A tyrosine on a β-strand is the landmark of this site on the gamma-butyrobetaine hydroxylase-like N-terminal domain-containing protein from Hyphomicrobiales. The site also offers isoleucines, a proline, a short helix and several arginines.

Target sequence: MQPTNVELVEGATVLALTWHDCGVRRLEAERLRRASRAATEIRRQADGVELYLPPDLHVTSIEAIGNYALRLSFSDGHDRGIYPWCYLRELAGQTPN

Starting minibinder, 63 residues: SNQEAALLAYEFAQKVLEEAVKNPGMTKEQALKKMEDFVKTHPGGKDTYENHLKPNIKDWYDN

Structure prediction before any mutation:
């Protein structure tokens, strides 16, 4: 389900998505970076290499991919992460502990 | 629709990468052929494959 609005807030450290049926949901850049499903992230996890992110990690660009996904670029240089709307909705629905 | 085919191509590419994790014998050429065969039957996914998924799969092998 495609959101009606997507914007970067809090100095691009937060992605704010608005859906018609549930309002505004916020995803932190660090959480999005750790949730990347790009091949380089999959390789890092498979190799057991620790992901080291600075506290000021932020999103540097948003690219819409058709009508089904975003590609996000991050201040650490990671630019291959693709996030379908359903994945963003899933991340936004998870309750942090 | 083309957007549905593009999403299916994305999901299939994730499965190809999952297979690559589990099967170190699968070559880059075999992985790309799986994607090319998928796109032949789902041509609405071709642009997403060429512009985003193919480079991502190559990253797996070229690291």
């Amino acid at each position: 389900m495609q959101p009606t609005n997507v914007e970067l807030v809090e100095g691009a450290t937060v992605l704010a998505l608005t859906w018609h049926d549930c309002g505004v949901r916020r995803l932190e850049a660090e959480r999005l970076r750790r949730a990347s499903r790009a091949a380089t992230e999959i390789r890092r996890q498979a190799d057991g290499v620790e992901l080291y992110l600075p506290p000021d990690l932020h999103v540097t660009s948003i690219e819409a991919i058709g009508n089904y996904a975003l590609r996000l670029s991050f201040s650490d240089g990671h630019d291959r992460g693709i996030y379908p709307w359903c994945y963003l909705r899933e991340l936004a629905g998870q309750t942090p502990n | 629709s083309n957007q549905e085919a593009a999403l299916l191509a994305y999901e299939f590419a994730q499965k190809v990468l999952e297979e690559a994790v589990k099967n170190p014998g699968m070559t880059k050429e075999q992985a790309l052929k799986k994607m090319e065969d998928f796109v032949k039957t789902h041509p609405g996914g071709k642009d997403t494959y060429e512009n985003h998924l193919k480079p991502n799969i190559k990253d797996w092998y070229d690291n």

The binder meets the target with helices 1 and 3. All structures and effects on binding here are a prediction model's reasonable guesses, and none has been measured. Each trial mutates the best design so far, called the reference, which is replaced only when a variant ranks better.

## Trial 1

Problem: What does A6T, a small enlargement in binder helix 1, do to the starting design?

Solution: It ranks far worse. Binder Ala6 rests against target Tyr68, and with threonine the complex is no longer modelled with confidence. A β-branched side chain probably crowds the ring, and it also suits a helix less well.

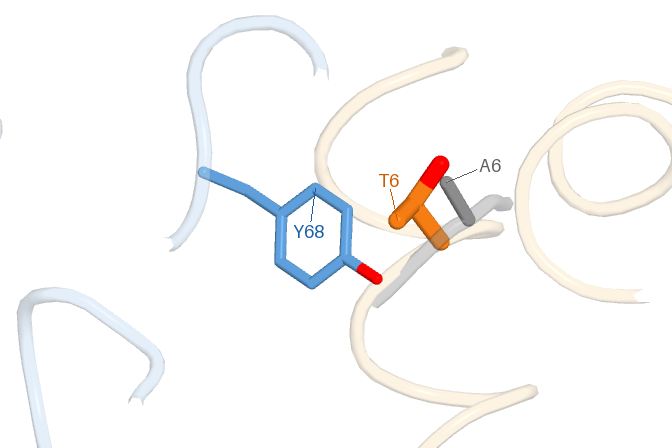
A6T beside target Tyr68, with the old side chain gray, the new one orange and the target blue. Only one of the repeated predictions is pictured each time, with dashes for its possible hydrogen bonds; the text goes by what most predictions agree on, which may be fewer bonds.

## Trial 2

Problem: T48E puts a longer, charged side chain in binder helix 3. How does it fare?

Solution: Predicted binding is improved, and T48E joins the reference. Like threonine, Glu48 lies against target Tyr68 and hydrogen-bonds to it, and binder Tyr10 now touches that ring too. A flexible carboxylate may be a better partner for the tyrosine hydroxyl, and glutamate also favors helices.

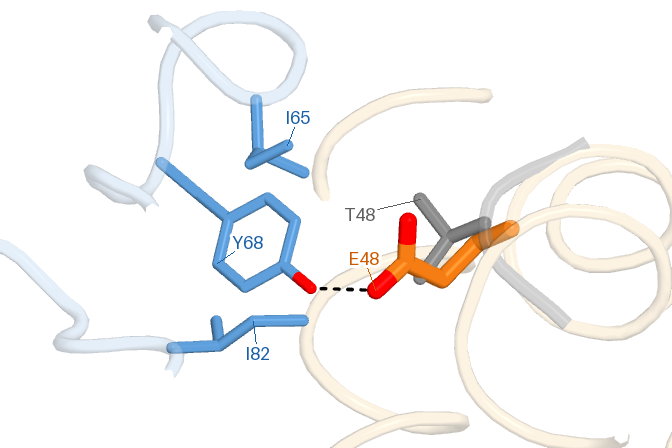
T48E with target Ile65, Tyr68 and Ile82.

## Trial 3

Problem: What happens with A6V, which is shaped like threonine but lacks the hydroxyl?

Solution: The variant is far inferior by the score. Where alanine sits against target Tyr68, valine leaves the binder without a reliable placement. Since polar and nonpolar replacements fare alike, size or branching is the likelier cause.

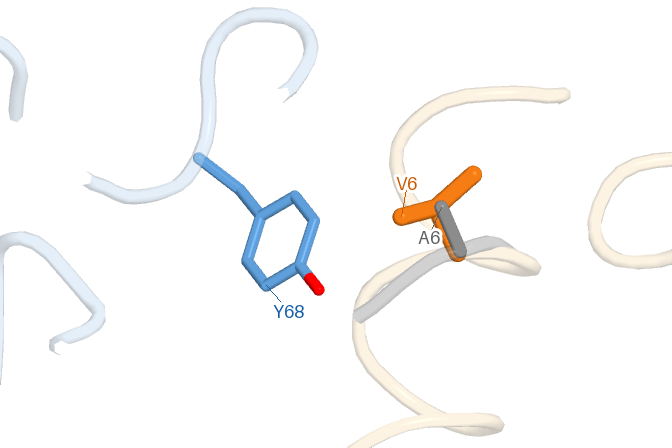
A6V laid onto the reference pose, near target Tyr68.

## Trial 4

Problem: How does the binder respond to Y10P, in the middle of helix 1?

Solution: It underperforms badly in silico. Binder Tyr10 covers target Tyr68, Ile82 and Pro84, while the proline variant has no trustworthy docked structure. Proline removes the aromatic surface and probably distorts the helix as well.

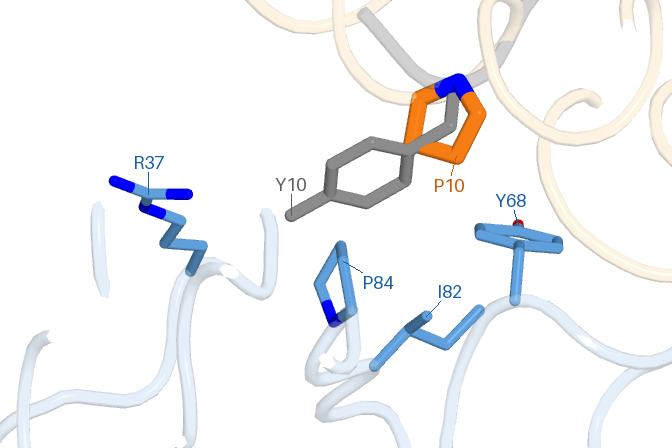
Y10P laid onto the reference pose, with target Arg37, Tyr68, Ile82 and Pro84.

## Trial 5

Problem: A6L/V21L places a leucine toward each end of binder helix 1. What follows?

Solution: Predicted binding is sharply reduced, and the binding mode becomes uncertain. In the reference, Ala6 meets target Tyr68, and Val21 only grazes target Ile42 and Ala46. The earlier trials make position 6 the suspect, but the two mutations are not separated.

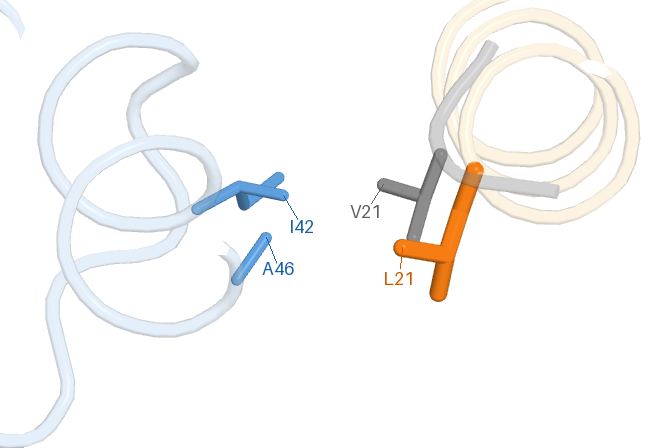
V21L laid onto the reference pose, by target Ile42 and Ala46.

## Trial 6

Problem: What is the effect of adding two aromatic side chains to helix 1 with Q14Y/V21W?

Solution: The pair ranks far worse. Binder Gln14 lightly brushes target Arg37 and Ile42 in the reference, as Val21 does Ile42 and Ala46, and the variant cannot be placed with confidence. Light contact may not mean there is room for a ring, though either mutation could be responsible.

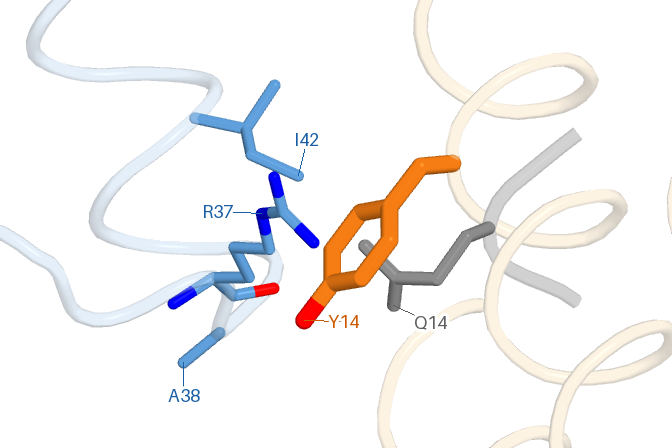
Q14Y with target Arg37, Ala38 and Ile42.

## Trial 7

Problem: Q14P/N56D alters binder helices 1 and 3 together. Where does it rank?

Solution: It ranks far below the reference, with no convincing complex. Binder Gln14 has only slight contacts, but Asn56 touches target Ala39 and hydrogen-bonds to its backbone. Aspartate adds a charge and lacks the amide's donor group, while proline may kink helix 1. Either could explain the loss.

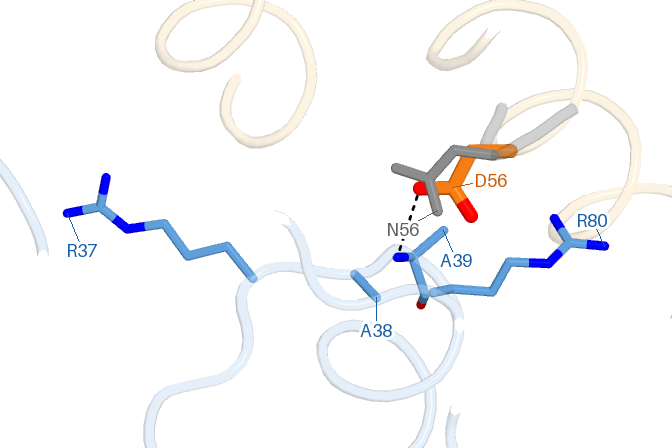
N56D with target Arg37, Ala38, Ala39 and Arg80.

## Trial 8

Problem: What comes of removing a negative charge from helix 3 with D59T?

Solution: Predicted binding is greatly reduced. Binder Asp59 leans on target Thr40 and forms a salt bridge with Arg80. Neutral threonine cannot supply that pairing, which may be why the binder no longer settles in a credible position.

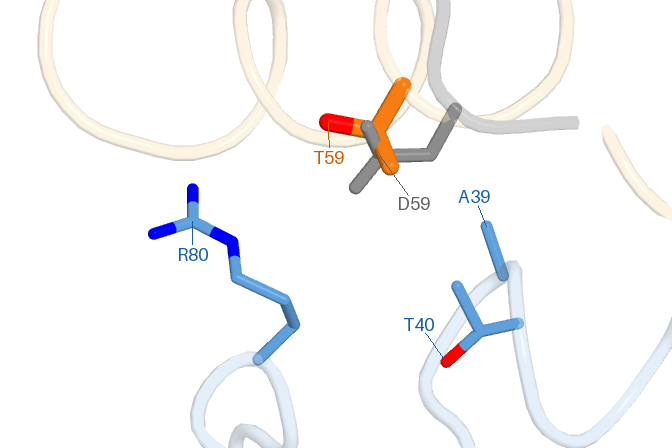
D59T with target Ala39, Thr40 and Arg80.

## Trial 9

Problem: W60F shrinks an aromatic side chain near the end of helix 3. What is the result?

Solution: It outperforms the reference in silico and is carried forward. Binder Trp60 contacts target Ile42 and Arg43. Phe60 gives up Ile42 but keeps both the packing and the backbone hydrogen bond with Arg43. The contacts alone do not explain the gain.

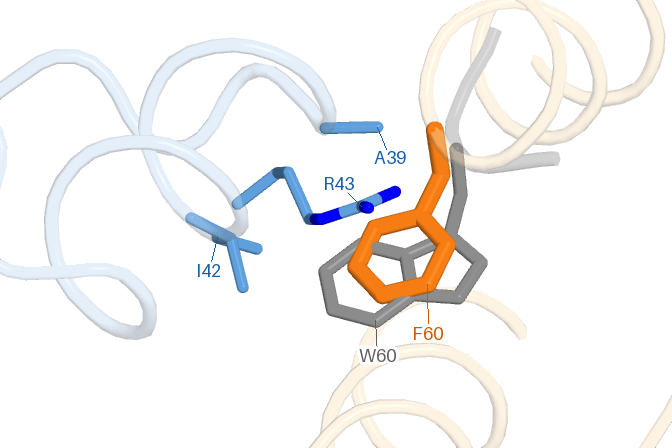
W60F with target Ala39, Ile42 and Arg43.

## Trial 10

Problem: How does Y10F, which removes a hydroxyl from helix 1, compare?

Solution: It is inferior by the score. Phe10 touches the same target residues as tyrosine: Tyr68, Ile82 and Pro84. A polar group on the ring may help, since Tyr10 hydrogen-bonds to the backbone of target Ile82 in the starting design, but that bond is not evident in the current reference.

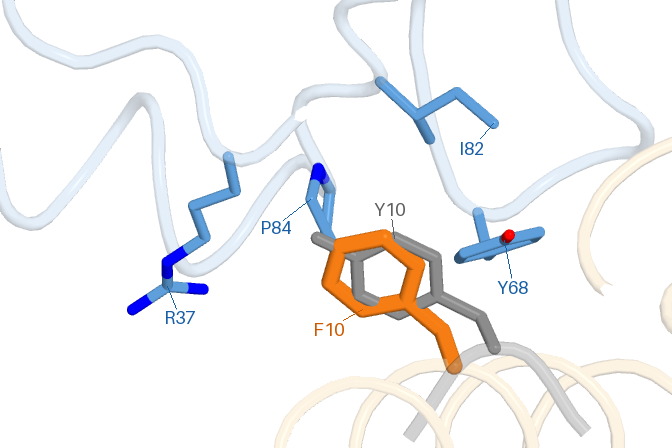
Y10F with target Arg37, Tyr68, Ile82 and Pro84.

## Trial 11

Problem: What does Q14Y do on its own?

Solution: It ranks far worse. Tyr14 presses against target Arg37 and Ile42, which glutamine only skims, while binder Asp59 loses contact with target Thr40. The ring may nudge the binder so that a local gain costs contact on the other helix.

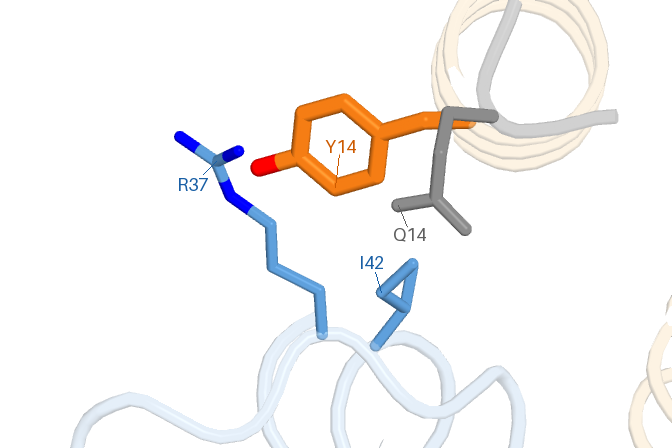
Q14Y with target Arg37 and Ile42.

## Trial 12

Problem: Y10W/Y61W enlarges one ring in helix 1 and another in helix 3. How does the pair do?

Solution: It is superior by the score, and both mutations enter the reference. Trp10 retains target Tyr68, Ile82 and Pro84 and extends to Arg37. Trp61 just reaches target Arg43, whereas Tyr61 has no consistent contact. The broader indole at position 10 is a plausible contributor, but neither mutation is tested alone.

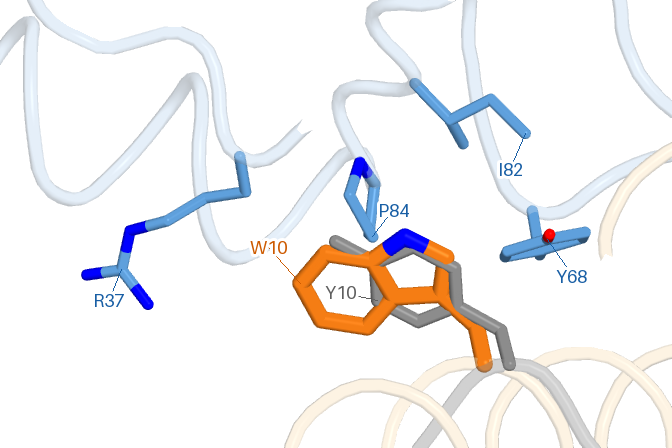
Y10W with target Arg37, Tyr68, Ile82 and Pro84.

## Trial 13

Problem: What happens when P55W replaces a proline in binder helix 3?

Solution: Predicted binding is essentially unchanged, so proline stays. Either residue makes only glancing contact with target Arg80, which suggests a peripheral position. Elsewhere, binder Leu7 gains target Cys86, and Gln14 loses the hydrogen bond it makes in this reference to the backbone of target Arg37. These shifts may cancel.

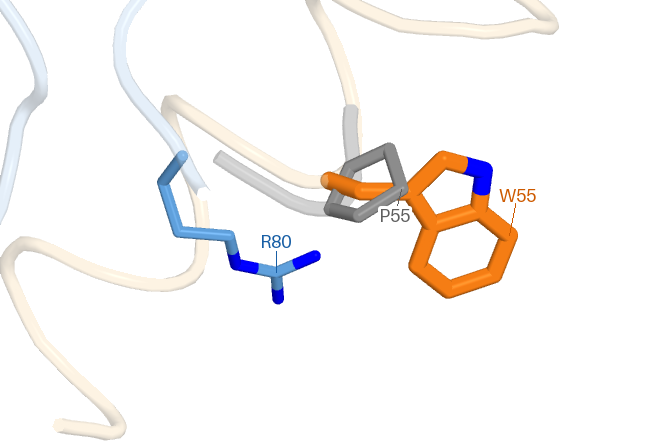
P55W beside target Arg80.

## Trial 14

Problem: W10Y/D62E restores the helix 1 tyrosine and lengthens an acid near the binder's C-terminus. Where does it rank?

Solution: It ranks about level, and the reference stands. Tyr10 keeps target Tyr68, Ile82 and Pro84 but loses Arg37. Glu62 brushes target Arg43, whereas Asp62 has no regular partner. Either glutamate offsets a loss, or tryptophan and tyrosine serve about equally at position 10.

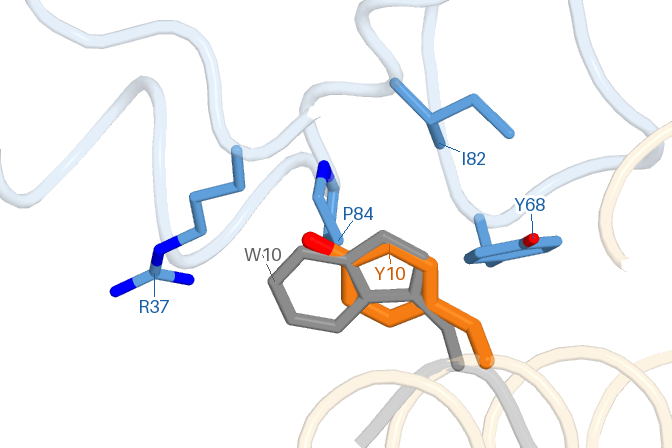
W10Y with target Arg37, Tyr68, Ile82 and Pro84.

## Trial 15

Problem: N56Y/D62N adds a ring and removes a charge in helix 3. What is the outcome?

Solution: The variant underperforms by a wide margin in silico. Tyr56 trades asparagine's hydrogen bond to the target Ala39 backbone for one to the Arg37 backbone, and lies against Ala38 and Ala39. Position 62 stays without lasting contact.

Binder Leu7 gains target Cys86 and Phe60 gains Ile42. However, binder Trp10 loses its packing against target Arg37, Gln14 its hydrogen bond there, and Asp59 its contact with Thr40. The bulky tyrosine probably drives this rearrangement, although D62N may contribute.

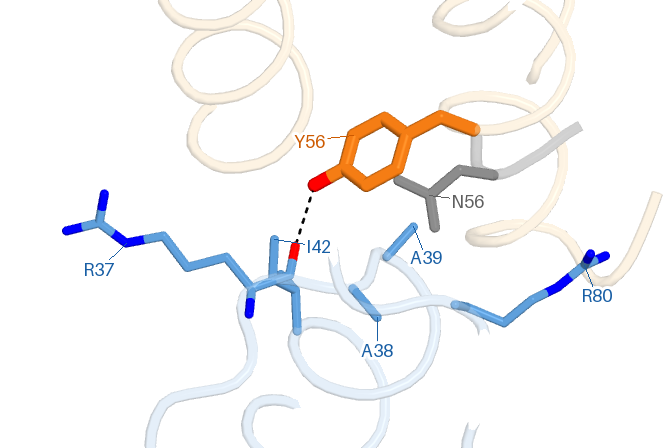
N56Y with target Arg37, Ala38, Ala39, Ile42 and Arg80.

## Trial 16

Problem: How does A6Q/F60V fare, with a longer side chain in helix 1 and a smaller one in helix 3?

Solution: Predicted binding is much reduced. Gln6 still meets target Tyr68 and adds a hydrogen bond to the Asn67 backbone, and binder Leu7 gains target Cys86. Val60 keeps the backbone hydrogen bond with target Arg43 but loses the packing. Crowding at position 6, the missing ring or both may outweigh the additions.

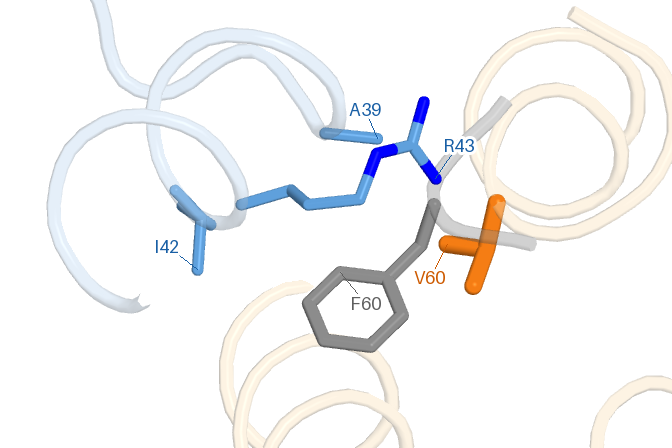
F60V with target Ala39, Ile42 and Arg43.

## Trial 17

Problem: What does shortening a helix 1 side chain with L7V do?

Solution: It ranks worse. Binder Leu7 spans target Tyr68 and Pro84, while valine reaches only Tyr68. Leucine's extra length appears useful for covering this nonpolar patch.

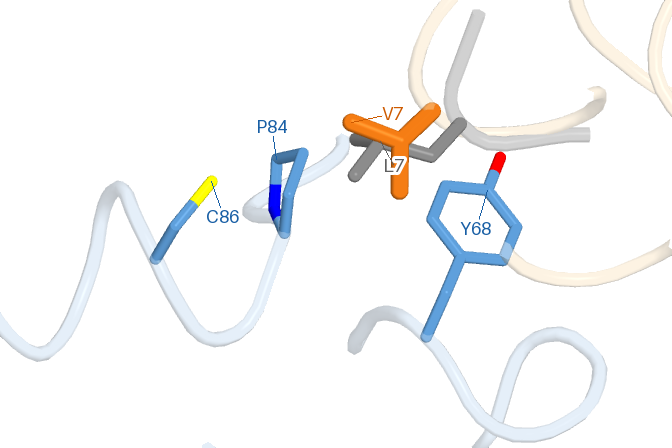
L7V with target Tyr68, Pro84 and Cys86.

## The final design

The best design is the reference from trial 12, carrying Y10W/T48E/W60F/Y61W. It ranks far better than the start, and its interface is predicted with confidence.

Final sequence: SNQEAALLAWEFAQKVLEEAVKNPGMTKEQALKKMEDFVKTHPGGKDEYENHLKPNIKDFWDN

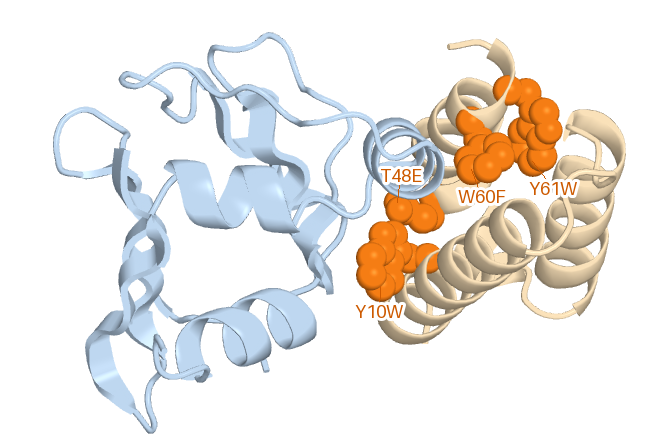
The final complex, with the target pale blue, the binder pale orange and the side chains that differ from the start as orange spheres.

## What this target wants

Around target Tyr68, Ile82 and Pro84, the predictions favor a close fit from the binder: a small alanine at 6, a leucine's reach at 7, and an aromatic with a polar group, tryptophan or tyrosine, at 10. Glutamate is preferred to threonine at binder position 48 as the hydrogen-bond partner of Tyr68.

Along the target's helix and nearby loops, they favor amides at binder positions 14 and 56, which bond to the backbone of target Arg37 and Ala39. They also favor aspartate at 59 to pair with target Arg80, and phenylalanine at 60 against Arg43. Binder Gln3, Leu17, Val21 and His52 complete the interface, though none is tested individually.

The predictions argue against enlarging binder Ala6, putting proline in helix 1 or removing the charge at 59. Tyrosine is disfavored at 14, and probably at 56: in both cases the variant gains packing locally while contacts elsewhere come apart.